Q: What surface of the target does the binder cover?

A: The target is a bacterial 5-hydroxyisourate hydrolase, and the binder, an antibody Fv, lies across several of its strands and the neighboring loops. That surface mixes exposed hydrophobic side chains with histidines and charged groups. The structures and the effects on binding discussed here are all computed from a model of the interface, and none is measured.

Q: Here is the target: MSGKLSTHVLDTVHGCPARNMQIDLWAIADDGRKNLLKTLYTNQDGRTDELLLNETEIKAGIYEICFYVSDYFANCGAVLPEPNFLTTVPVRFGIANGSDRYHVPLLVSPWAYSTYRGS

And here is the starting design: VH: QVQLVQSGAEVKKPGSSVKVSCKSSGGDDDDVSVSWVRQAPGQGLDWMGGIILGFGYAAYAQKFQGRVTISADIFSNTAYMELNSLTSEDTAVYFCARQTINDDGEMSVVWGQGTTVTVSS VL: QSALTQPPAVSGTPGQRVTISCSGSDSIIGRLNVNWYQQFPGTAPKLLIYSNDKRGSVVPDRFSGSKSGTSASLAISGLQSEDEAEYYCAAANSFGMFGVFGGGTQLTVL

Predicted complex (target, then binder):
Amino acid sequence: MSGKLSTHVLDTVHGCPARNMQIDLWAIADDGRKNLLKTLYTNQDGRTDELLLNETEIKAGIYEICFYVSDYFANCGAVLPEPNFLTTVPVRFGIANGSDRYHVPLLVSPWAYSTYRGS
Amino acid sequence: QVQLVQSGAEVKKPGSSVKVSCKSSGGDDDDVSVSWVRQAPGQGLDWMGGIILGFGYAAYAQKFQGRVTISADIFSNTAYMELNSLTSEDTAVYFCARQTINDDGEMSVVWGQGTTVTVSS
Amino acid sequence: QSALTQPPAVSGTPGQRVTISCSGSDSIIGRLNVNWYQQFPGTAPKLLIYSNDKRGSVVPDRFSGSKSGTSASLAISGLQSEDEAEYYCAAANSFGMFGVFGGGTQLTVL
């Protein structure tokens, strides 16, 4: 198995893939500094056309995926209080072994989210 | 190969409930869901609801909302569908279907053998 | 009454191309992916097409799917007698939960 990092976003309000959501991938240094690695947008399936980390990029370390939730729902025509309860949703996690597969999907509404590690 | 085995046929009285199990052998963990679909005699397929296993997130067709509960036990690889307040109109074959989508977006679907539920007074 | 509309029946002769339509609203076909299933009497359905136009495992390439706007289509080229079955479109999210089935189309091979 080649190591990789992927994601998948479901919009629970509409019961559909969350298409065209901005996703930022950050590497987190030991001192807490964040270094932006990629900015991607979810496709029509709520996935990204390019992996967050492919087999040549993935390595052990601390990472954060930042999901741009409020912009997504605004683009869907949601009328929500300002500021929105969820603005961006950061998911910070560790990769212990760069040869392992990591799947970090998101279920999201304007008021709640859930995630887990898949493989 | 993933295989799904459902619990056996049931004969129920109106007003009672039925709980059908769907046990899977094997499978991978990427975006796995289990749906429940029924088919009354001579009728089409009727989606009842489903569960995304990793999240434990269940969703239901509006027609069944309030009468159906879908759950899963990840340790036993078993999904469940419970339907309450049965009427003769609930007589059908009940299928579970396990869908897996891998990182490349490739989908596979495995169906259980079906469970006949007969509701008669 | 299904939120996805299919013709109740279609027919063709061996070697011909037939199409089966599936129409719905923007909130269903427009937002969700369309899958196609084949069902023979007394058996569970079998996946033919997923994500609008992708063939399932071991499905011959004479089966194809498409989606445009609020309409989806299954095409079967080189029609064979073994293709006589019931065909269902379904709208589902990309997490694999089926959301609704069409009413089904009986294909007869004359």
């Amino acid at each position: 198995m080649s190591g990789k990092l992927s994601t998948h976003v479901l919009d629970t309000v509409h019961g559909c893939p969350a298409r065209n959501m901005q996703i930022d991938l950050w590497a987190i240094a030991d001192d807490g500094r964040k270094n932006l690695l990629k900015t991607l947008y979810t496709n029509q399936d709520g996935r990204t056309d390019e992996l967050l980390l492919n087999e040549t990029e993935i390595k052990a370390g601390i990472y954060e995926i930042c999901f741009y939730v409020s912009d997504y729902f605004a683009n869907c025509g949601a009328v929500l209080p300002e500021p929105n309860f969820l603005t961006t949703v950061p998911v910070r996690f560790g990769i212990a072994n760069g040869s392992d597969r990591y799947h970090v999907p998101l279920l999201v509404s304007p008021w709640a989210y859930s995630t887990y590690r898949g493989s | 190969q993933v295989q799904l085995v459902q619990s056996g046929a049931e004969v129920k009285k109106p007003g009672s409930s039925v709980k059908v199990s769907c046990k899977s052998s094997g499978g991978d963990d990427d975006d796995v869901s289990v749906s429940w679909v029924r088919q009354a005699p001579g009728q089409g397929l009727d989606w009842m609801g489903g569960i995304i296993l990793g999240f434990g997130y269940a969703a239901y067709a509006q027609k069944f909302q309030g009468r159906v509960t879908i759950s899963a036990d990840i340790f036993s690889n078993t999904a469940y569908m419970e339907l309450n307040s049965l009427t003769s109109e609930d007589t059908a074959v009940y299928f579970c279907a396990r869908q897996t989508i891998n990182d490349d977006g490739e989908m596979s679907v495995v169906w259980g053998q079906g469970t006949t539920v007969t509701v008669s007074s | 009454q299904s939120a996805l509309t299919q013709p109740p029946a279609v027919s063709g002769t061996p070697g011909q191309r037939v199409t089966i339509s599936c129409s719905g609203s923007d909130s269903i076909i427009g937002r969700l992916n369309v899958n196609w299933y084949q069902q023979f009497p007394g058996t569970a359905p079998k996946l033919l097409i997923y994500s609008n136009d992708k063939r399932g495992s071991v499905v011959p390439d004479r089966f194809s799917g498409s989606k445009s706007g609020t309409s989806a289509s299954l095409a079967i080229s080189g029609l064979q007698s073994e293709d006589e079955a019931e065909y269902y479109c379904a709208a589902a999210n990309s997490f694999g939960m089926f959301g609704v089935f069409g009413g089904g189309t009986q294909l007869t091979v004359l």

How do they meet?

A: Binder residues carry HC for heavy chain or LC for light chain, numbered sequentially along each; residues without a prefix belong to the target. In CDR-H1, HC Asp30 and HC Asp31 pair with Arg101 and Arg47, respectively. In CDR-H2, HC Phe55 and HC Tyr57 cover a hydrophobic patch around Leu107. CDR-H3 reaches Lys4, while the light chain meets His8, Leu10 and Asp45. Each variant is compared with the template, the best design so far.

Q: What do LC N93D and LC F95W do in CDR-L3?

A: Predicted binding is stronger, and this variant becomes the template. LC Phe95 lies against His8, Val9, Leu10 and Pro105. Tryptophan keeps most of that packing and adds a hydrogen bond to His8, something a phenyl ring cannot offer. LC Asp93 rests on Pro17 where the asparagine touched Leu10, and LC Phe98 now meets Leu10 and Gly15. The new bond plausibly helps, but the two replacements share the credit.

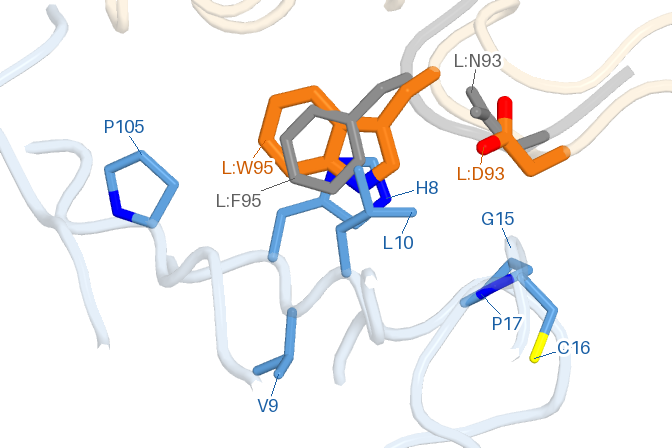
LC F95W and LC N93D near target His8, Leu10, Pro17 and Pro105, with old side chains gray, new ones orange and target residues blue. Throughout, dashed lines are the polar contacts of just the one model drawn; a bond that most other predictions lack is treated as absent in the text.

Q: What about HC G54M with LC W95V?

A: The pair is a large predicted loss. HC Gly54, in CDR-H2, only grazes Tyr116, whereas LC Trp95 both bonds to His8 and covers Leu10 and Pro105. The variant has no reliable pose to inspect, but valine is probably too small and featureless to take over the indole's work.

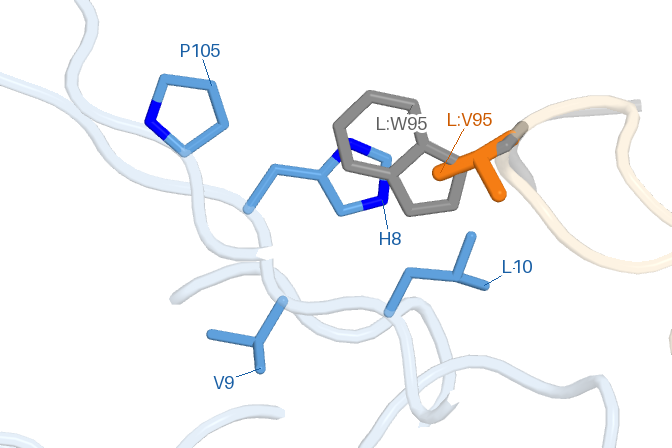
LC W95V laid onto the template's pose, near target His8, Val9, Leu10 and Pro105.

Q: And LC D93M with LC W95L?

A: This variant underperforms in silico. LC Met93 finds nonpolar contact with Leu10, Gly15 and Cys16, and CDR-L2 picks up polar links to Asp45. LC Leu95, however, hardly reaches His8. Hydrophobic character alone apparently does not substitute for a broad aromatic ring there.

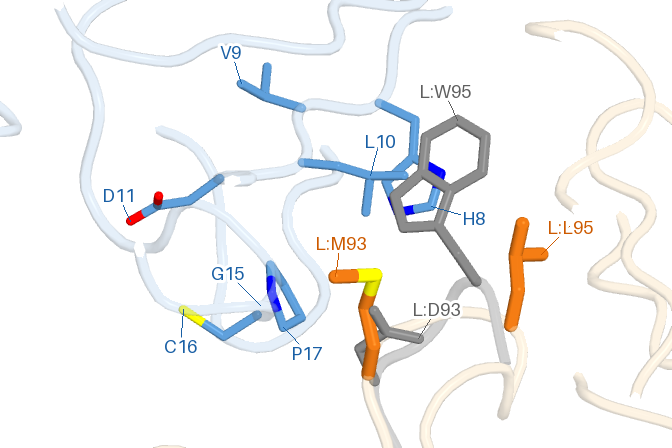
LC D93M and LC W95L near target His8, Leu10, Gly15, Cys16 and Pro17.

Q: How do HC D29E and HC Y57S fare?

A: Predicted binding is much weaker, and the model cannot place the binder with confidence. HC Asp29, in CDR-H1, has no lasting target contact, while HC Tyr57 rests on Thr12 and Leu107. Shrinking that ring to serine would uncover them, making it the likelier cause.

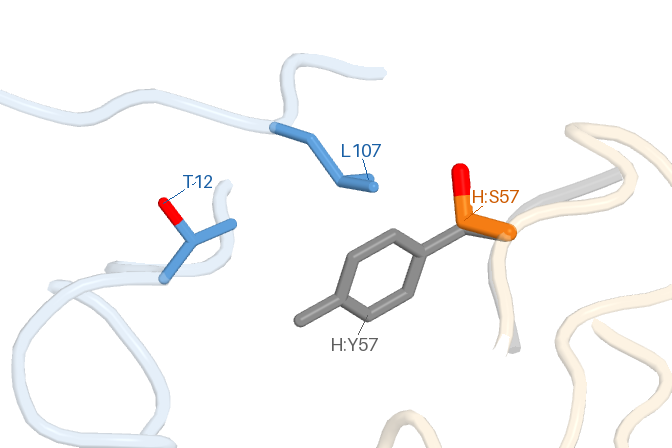
HC Y57S near target Thr12 and Leu107.

Q: What happens with HC D30H and HC G54K?

A: Predicted binding is about the same, so the template stays. HC His30 gives up the salt bridge to Arg101 but still lies against His103 and bonds to the Ser119 backbone. HC Lys54 leans on Tyr116, which glycine scarcely reached. Gains and losses may cancel, and in this setting the salt bridge is dispensable.

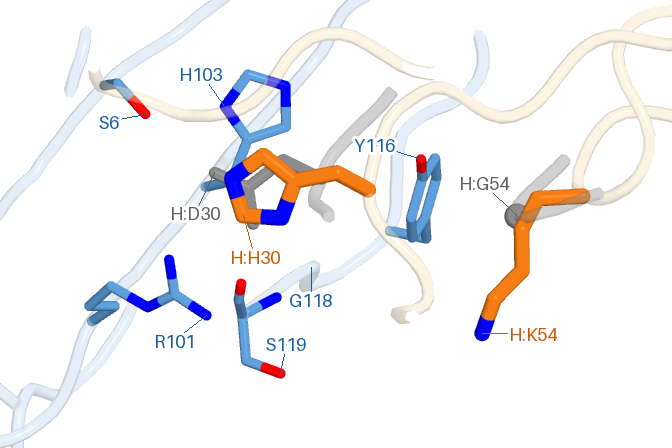
HC D30H and HC G54K near target Arg101, His103, Tyr116 and Ser119.

Q: What of HC D103P, LC M97L and LC F98P together?

A: They make a better predicted binder, and all three enter the template. In CDR-H3, HC Asp103 trades its salt bridges with Lys4 and Arg101 for proline packing against Arg101. In CDR-L3, LC Pro98 drops the phenylalanine's contacts with Leu10 and Gly15, and LC position 97 stays off the target. HC Tyr57 now extends to Leu10. The contacts do not readily explain the gain; the prolines may stiffen their loops in useful shapes.

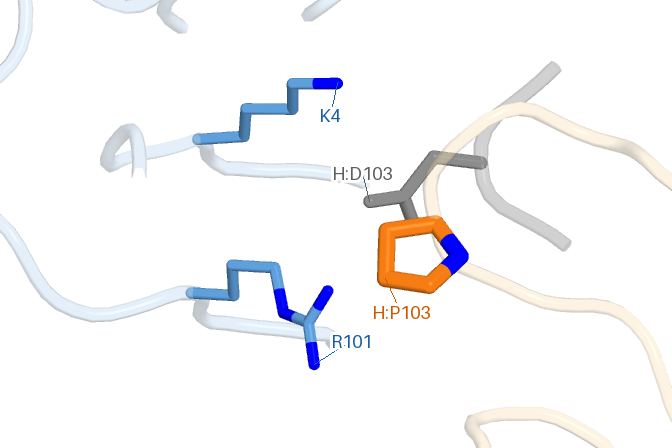
HC D103P near target Lys4 and Arg101.

Q: What is the effect of HC D28E with LC S94G?

A: It is computed to be unfavorable. HC position 28, in CDR-H1, only brushes the target with either acid. LC Ser94, in CDR-L3, hydrogen-bonds to His8 and the Asp45 backbone, whereas glycine keeps only a backbone bond to His8. LC Trp95 also loses its bond to His8, suggesting that the serine helps organize this polar cluster.

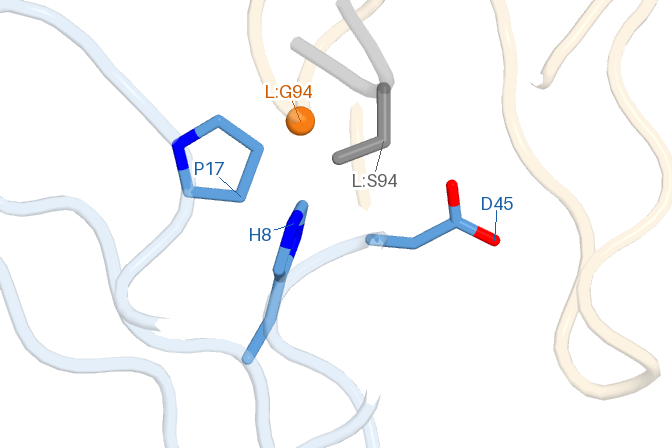
LC S94G near target His8, Pro17 and Asp45.

Q: And HC I101L with HC S108I, both in CDR-H3?

A: The variant outperforms in silico and takes over as the template. HC Leu101 makes less contact with Arg47 than isoleucine did, and HC position 108 stays clear of the target. Nearby, the HC Pro103 backbone gains a hydrogen bond to Lys4, while HC Asp104 loses its salt bridge to that lysine. The benefit may come indirectly, through the loop's shape.

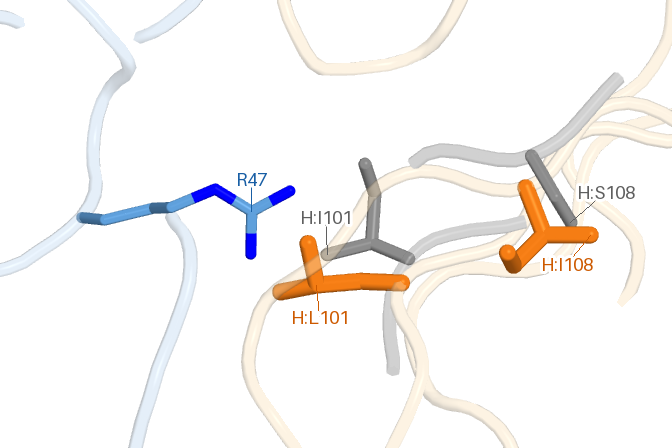
HC I101L and HC S108I, shown with target Arg47.

Q: How about HC D30N with LC A92T?

A: This is a far poorer predicted binder, with no dependable pose. HC Asp30 pairs with Arg101 and touches His103, and asparagine keeps its shape without its charge. LC Ala92, in CDR-L3, has no regular target contact, though a branched threonine could disturb that loop.

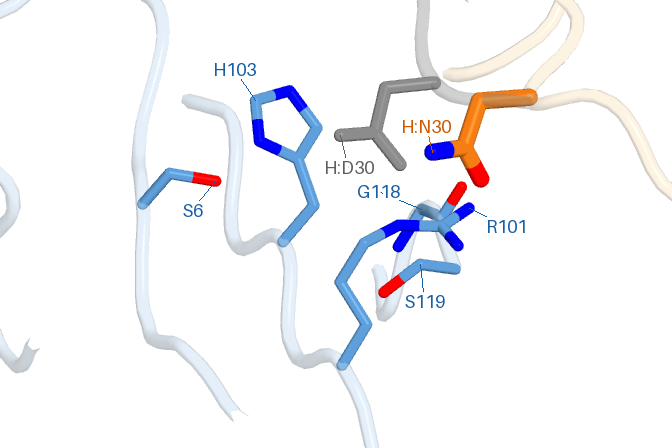
HC D30N laid onto the template's pose, near target Arg101, His103 and Ser119.

Q: What if HC D30N is paired with LC G56P?

A: Again the predicted loss is large, and the binder's placement uncertain. LC Gly56, in CDR-L2, is also off the interface, so suspicion falls on the shared replacement. Charge may not be the whole explanation, since histidine was tolerated at HC position 30, albeit in an earlier template and alongside HC Lys54.

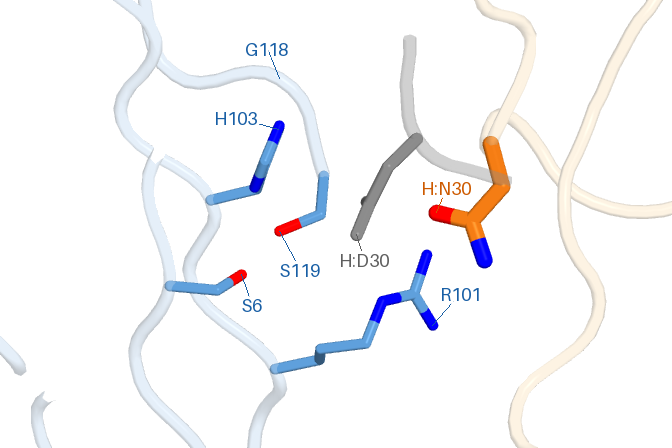
HC D30N from this variant laid onto the template's pose, near target Arg101 and His103.

Q: What comes of HC D29Y, HC D30H and LC S94K?

A: The combination is computed to be strongly unfavorable and yields no trustworthy pose. Tyrosine adds bulk where HC Asp29 skims Arg101 and Gly118, and histidine removes the HC Asp30 salt bridge. Lysine puts a long, charged chain where LC Ser94 fits between His8 and Asp45. Any of these could contribute.

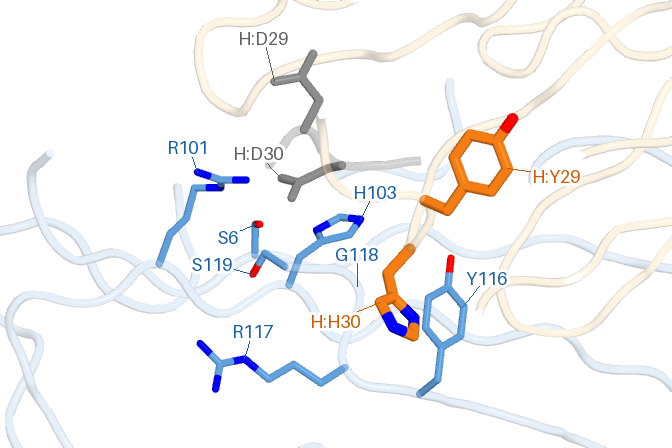
HC D30H and HC D29Y laid onto the template's pose, near target Arg101, His103, Gly118 and Ser119.

Q: Where do HC D31E, HC G54W and HC F55L lead?

A: To much weaker predicted binding, without a settled pose. HC Asp31 bonds to His8 and His103 while pairing with Arg47, an arrangement that a longer glutamate may overshoot. Leucine offers less surface than HC Phe55 spreads over Pro105, Leu106, Leu107 and Tyr116. Tryptophan adds great bulk beside Tyr116, although lysine was accommodated there. These effects cannot be separated.

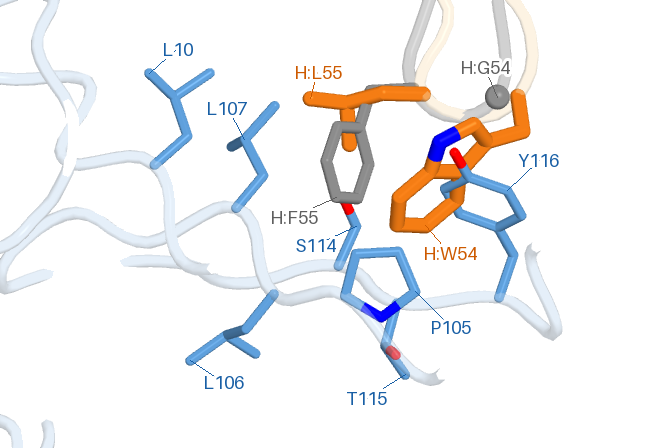
HC F55L and HC G54W laid onto the template's pose, near target Pro105, Leu106, Leu107 and Tyr116.

Q: And LC N33P with LC S94N?

A: They underperform badly in silico, leaving the binding mode unresolved. LC Asn33, in CDR-L1, and LC Ser94 both hydrogen-bond to Asp45. Proline cannot donate such a bond, and asparagine may be too long for the serine's place, so the hold on Asp45 probably suffers from both sides.

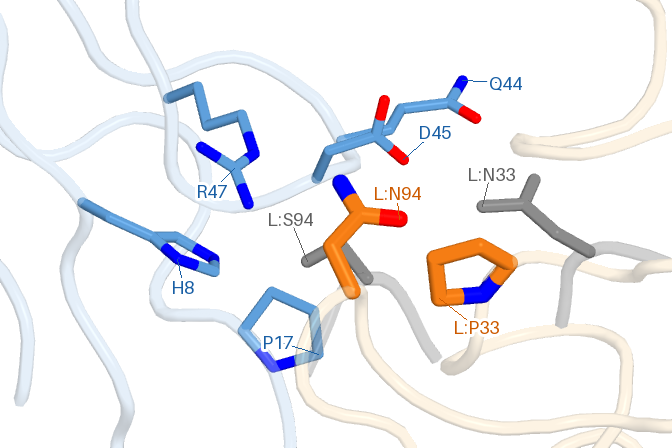
LC S94N and LC N33P near target His8, Asp45 and Arg47.

Q: What do HC D28A and HC Y57N do?

A: They bring a large predicted loss, and no convincing complex emerges. In this template, HC Asp28 holds Arg101 through a salt bridge and a backbone hydrogen bond, and alanine cannot supply the charge. Small, polar asparagine seems a poor stand-in for HC Tyr57 against Leu10, Thr12 and Leu107.

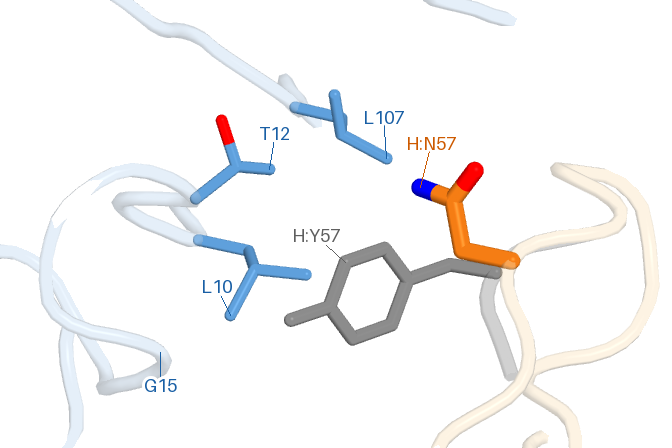
HC Y57N laid onto the template's pose, near target Leu10, Thr12 and Leu107.

Q: And HC D28A with HC P103L?

A: Predicted binding is weaker. HC Ala28 lets go of Arg101. HC Leu103 loses the proline's backbone bond to Lys4 but packs against Lys4, Ser6, Leu51 and Arg101, and CDR-H3 gains bonds to Arg47. The added contacts evidently do not compensate. Since HC D28A is compatible with a defined pose here, HC Y57N probably drove much of the previous, larger loss.

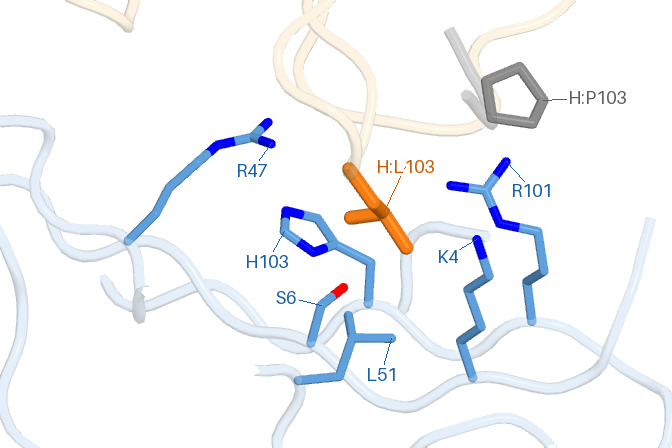
HC P103L, with the template laid onto the new pose, near target Lys4, Ser6, Leu51 and Arg101.

Q: How does HC D30L with HC Y57E compare?

A: It is a much poorer predicted binder, whose position the model cannot pin down. Leucine takes away the acid facing Arg101, while glutamate brings charge to the patch around Leu10 and Leu107. Both look like chemical mismatches.

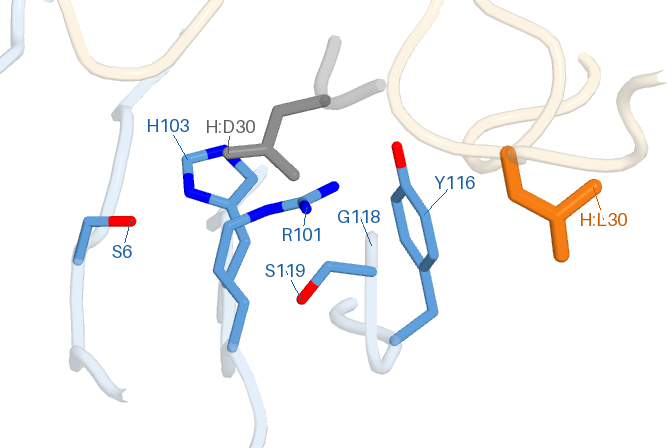
HC D30L laid onto the template's pose, near target Arg101, His103 and Ser119.

Q: What about HC Y57I with LC S94L?

A: This variant is computed to be highly unfavorable and lacks a credible pose. Isoleucine is hydrophobic but may not span Leu10, Thr12 and Leu107 as the flat tyrosine does. Leucine is bulkier than LC Ser94 and has no hydroxyl for His8 or the Asp45 backbone.

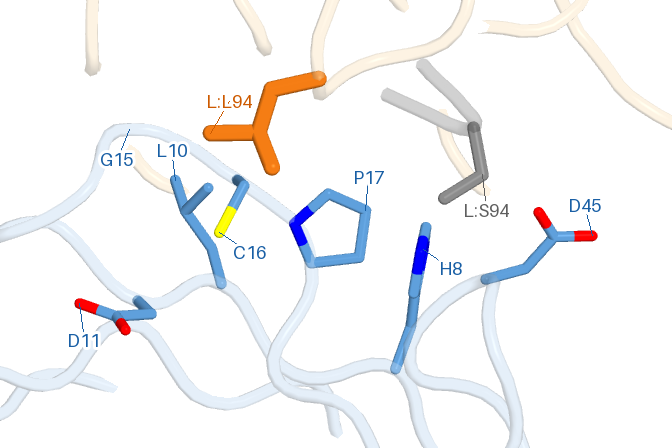
LC S94L laid onto the template's pose, near target His8, Pro17 and Asp45.

Q: Which design comes out best overall?

A: The template carrying HC I101L, D103P and S108I with LC N93D, F95W, M97L and F98P. Its predicted binding is far stronger than the starting design's, though the modelled interface is only moderately confident.

Its sequence is: VH: QVQLVQSGAEVKKPGSSVKVSCKSSGGDDDDVSVSWVRQAPGQGLDWMGGIILGFGYAAYAQKFQGRVTISADIFSNTAYMELNSLTSEDTAVYFCARQTLNPDGEMIVVWGQGTTVTVSS VL: QSALTQPPAVSGTPGQRVTISCSGSDSIIGRLNVNWYQQFPGTAPKLLIYSNDKRGSVVPDRFSGSKSGTSASLAISGLQSEDEAEYYCAAADSWGLPGVFGGGTQLTVL

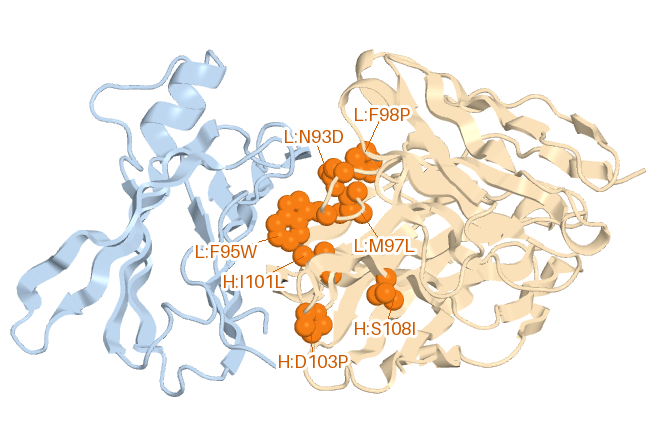
The whole final complex, with the target pale blue, the binder pale orange and side chains that differ from the start as orange spheres.

Q: What does this target want from a binder?

A: The predictions favor aromatic rings on its hydrophobic surface: HC Phe55 and HC Tyr57 around Leu107, and LC Trp95 over Leu10 with a hydrogen bond to His8. They favor short acids facing its arginines, with HC Asp28 and HC Asp30 at Arg101 and HC Asp31 at Arg47 and the nearby histidines. Small hydrogen-bond donors, LC Asn33 and LC Ser94, suit Asp45, and CDR-H3 does well with HC Pro103 beside Lys4 and Arg101.

Because the replacements come in groups, each preference is an inference. On that basis, the predictions argue against trading those rings for smaller or charged side chains, stripping the acids from CDR-H1, and either enlarging or removing the side chain of LC Ser94.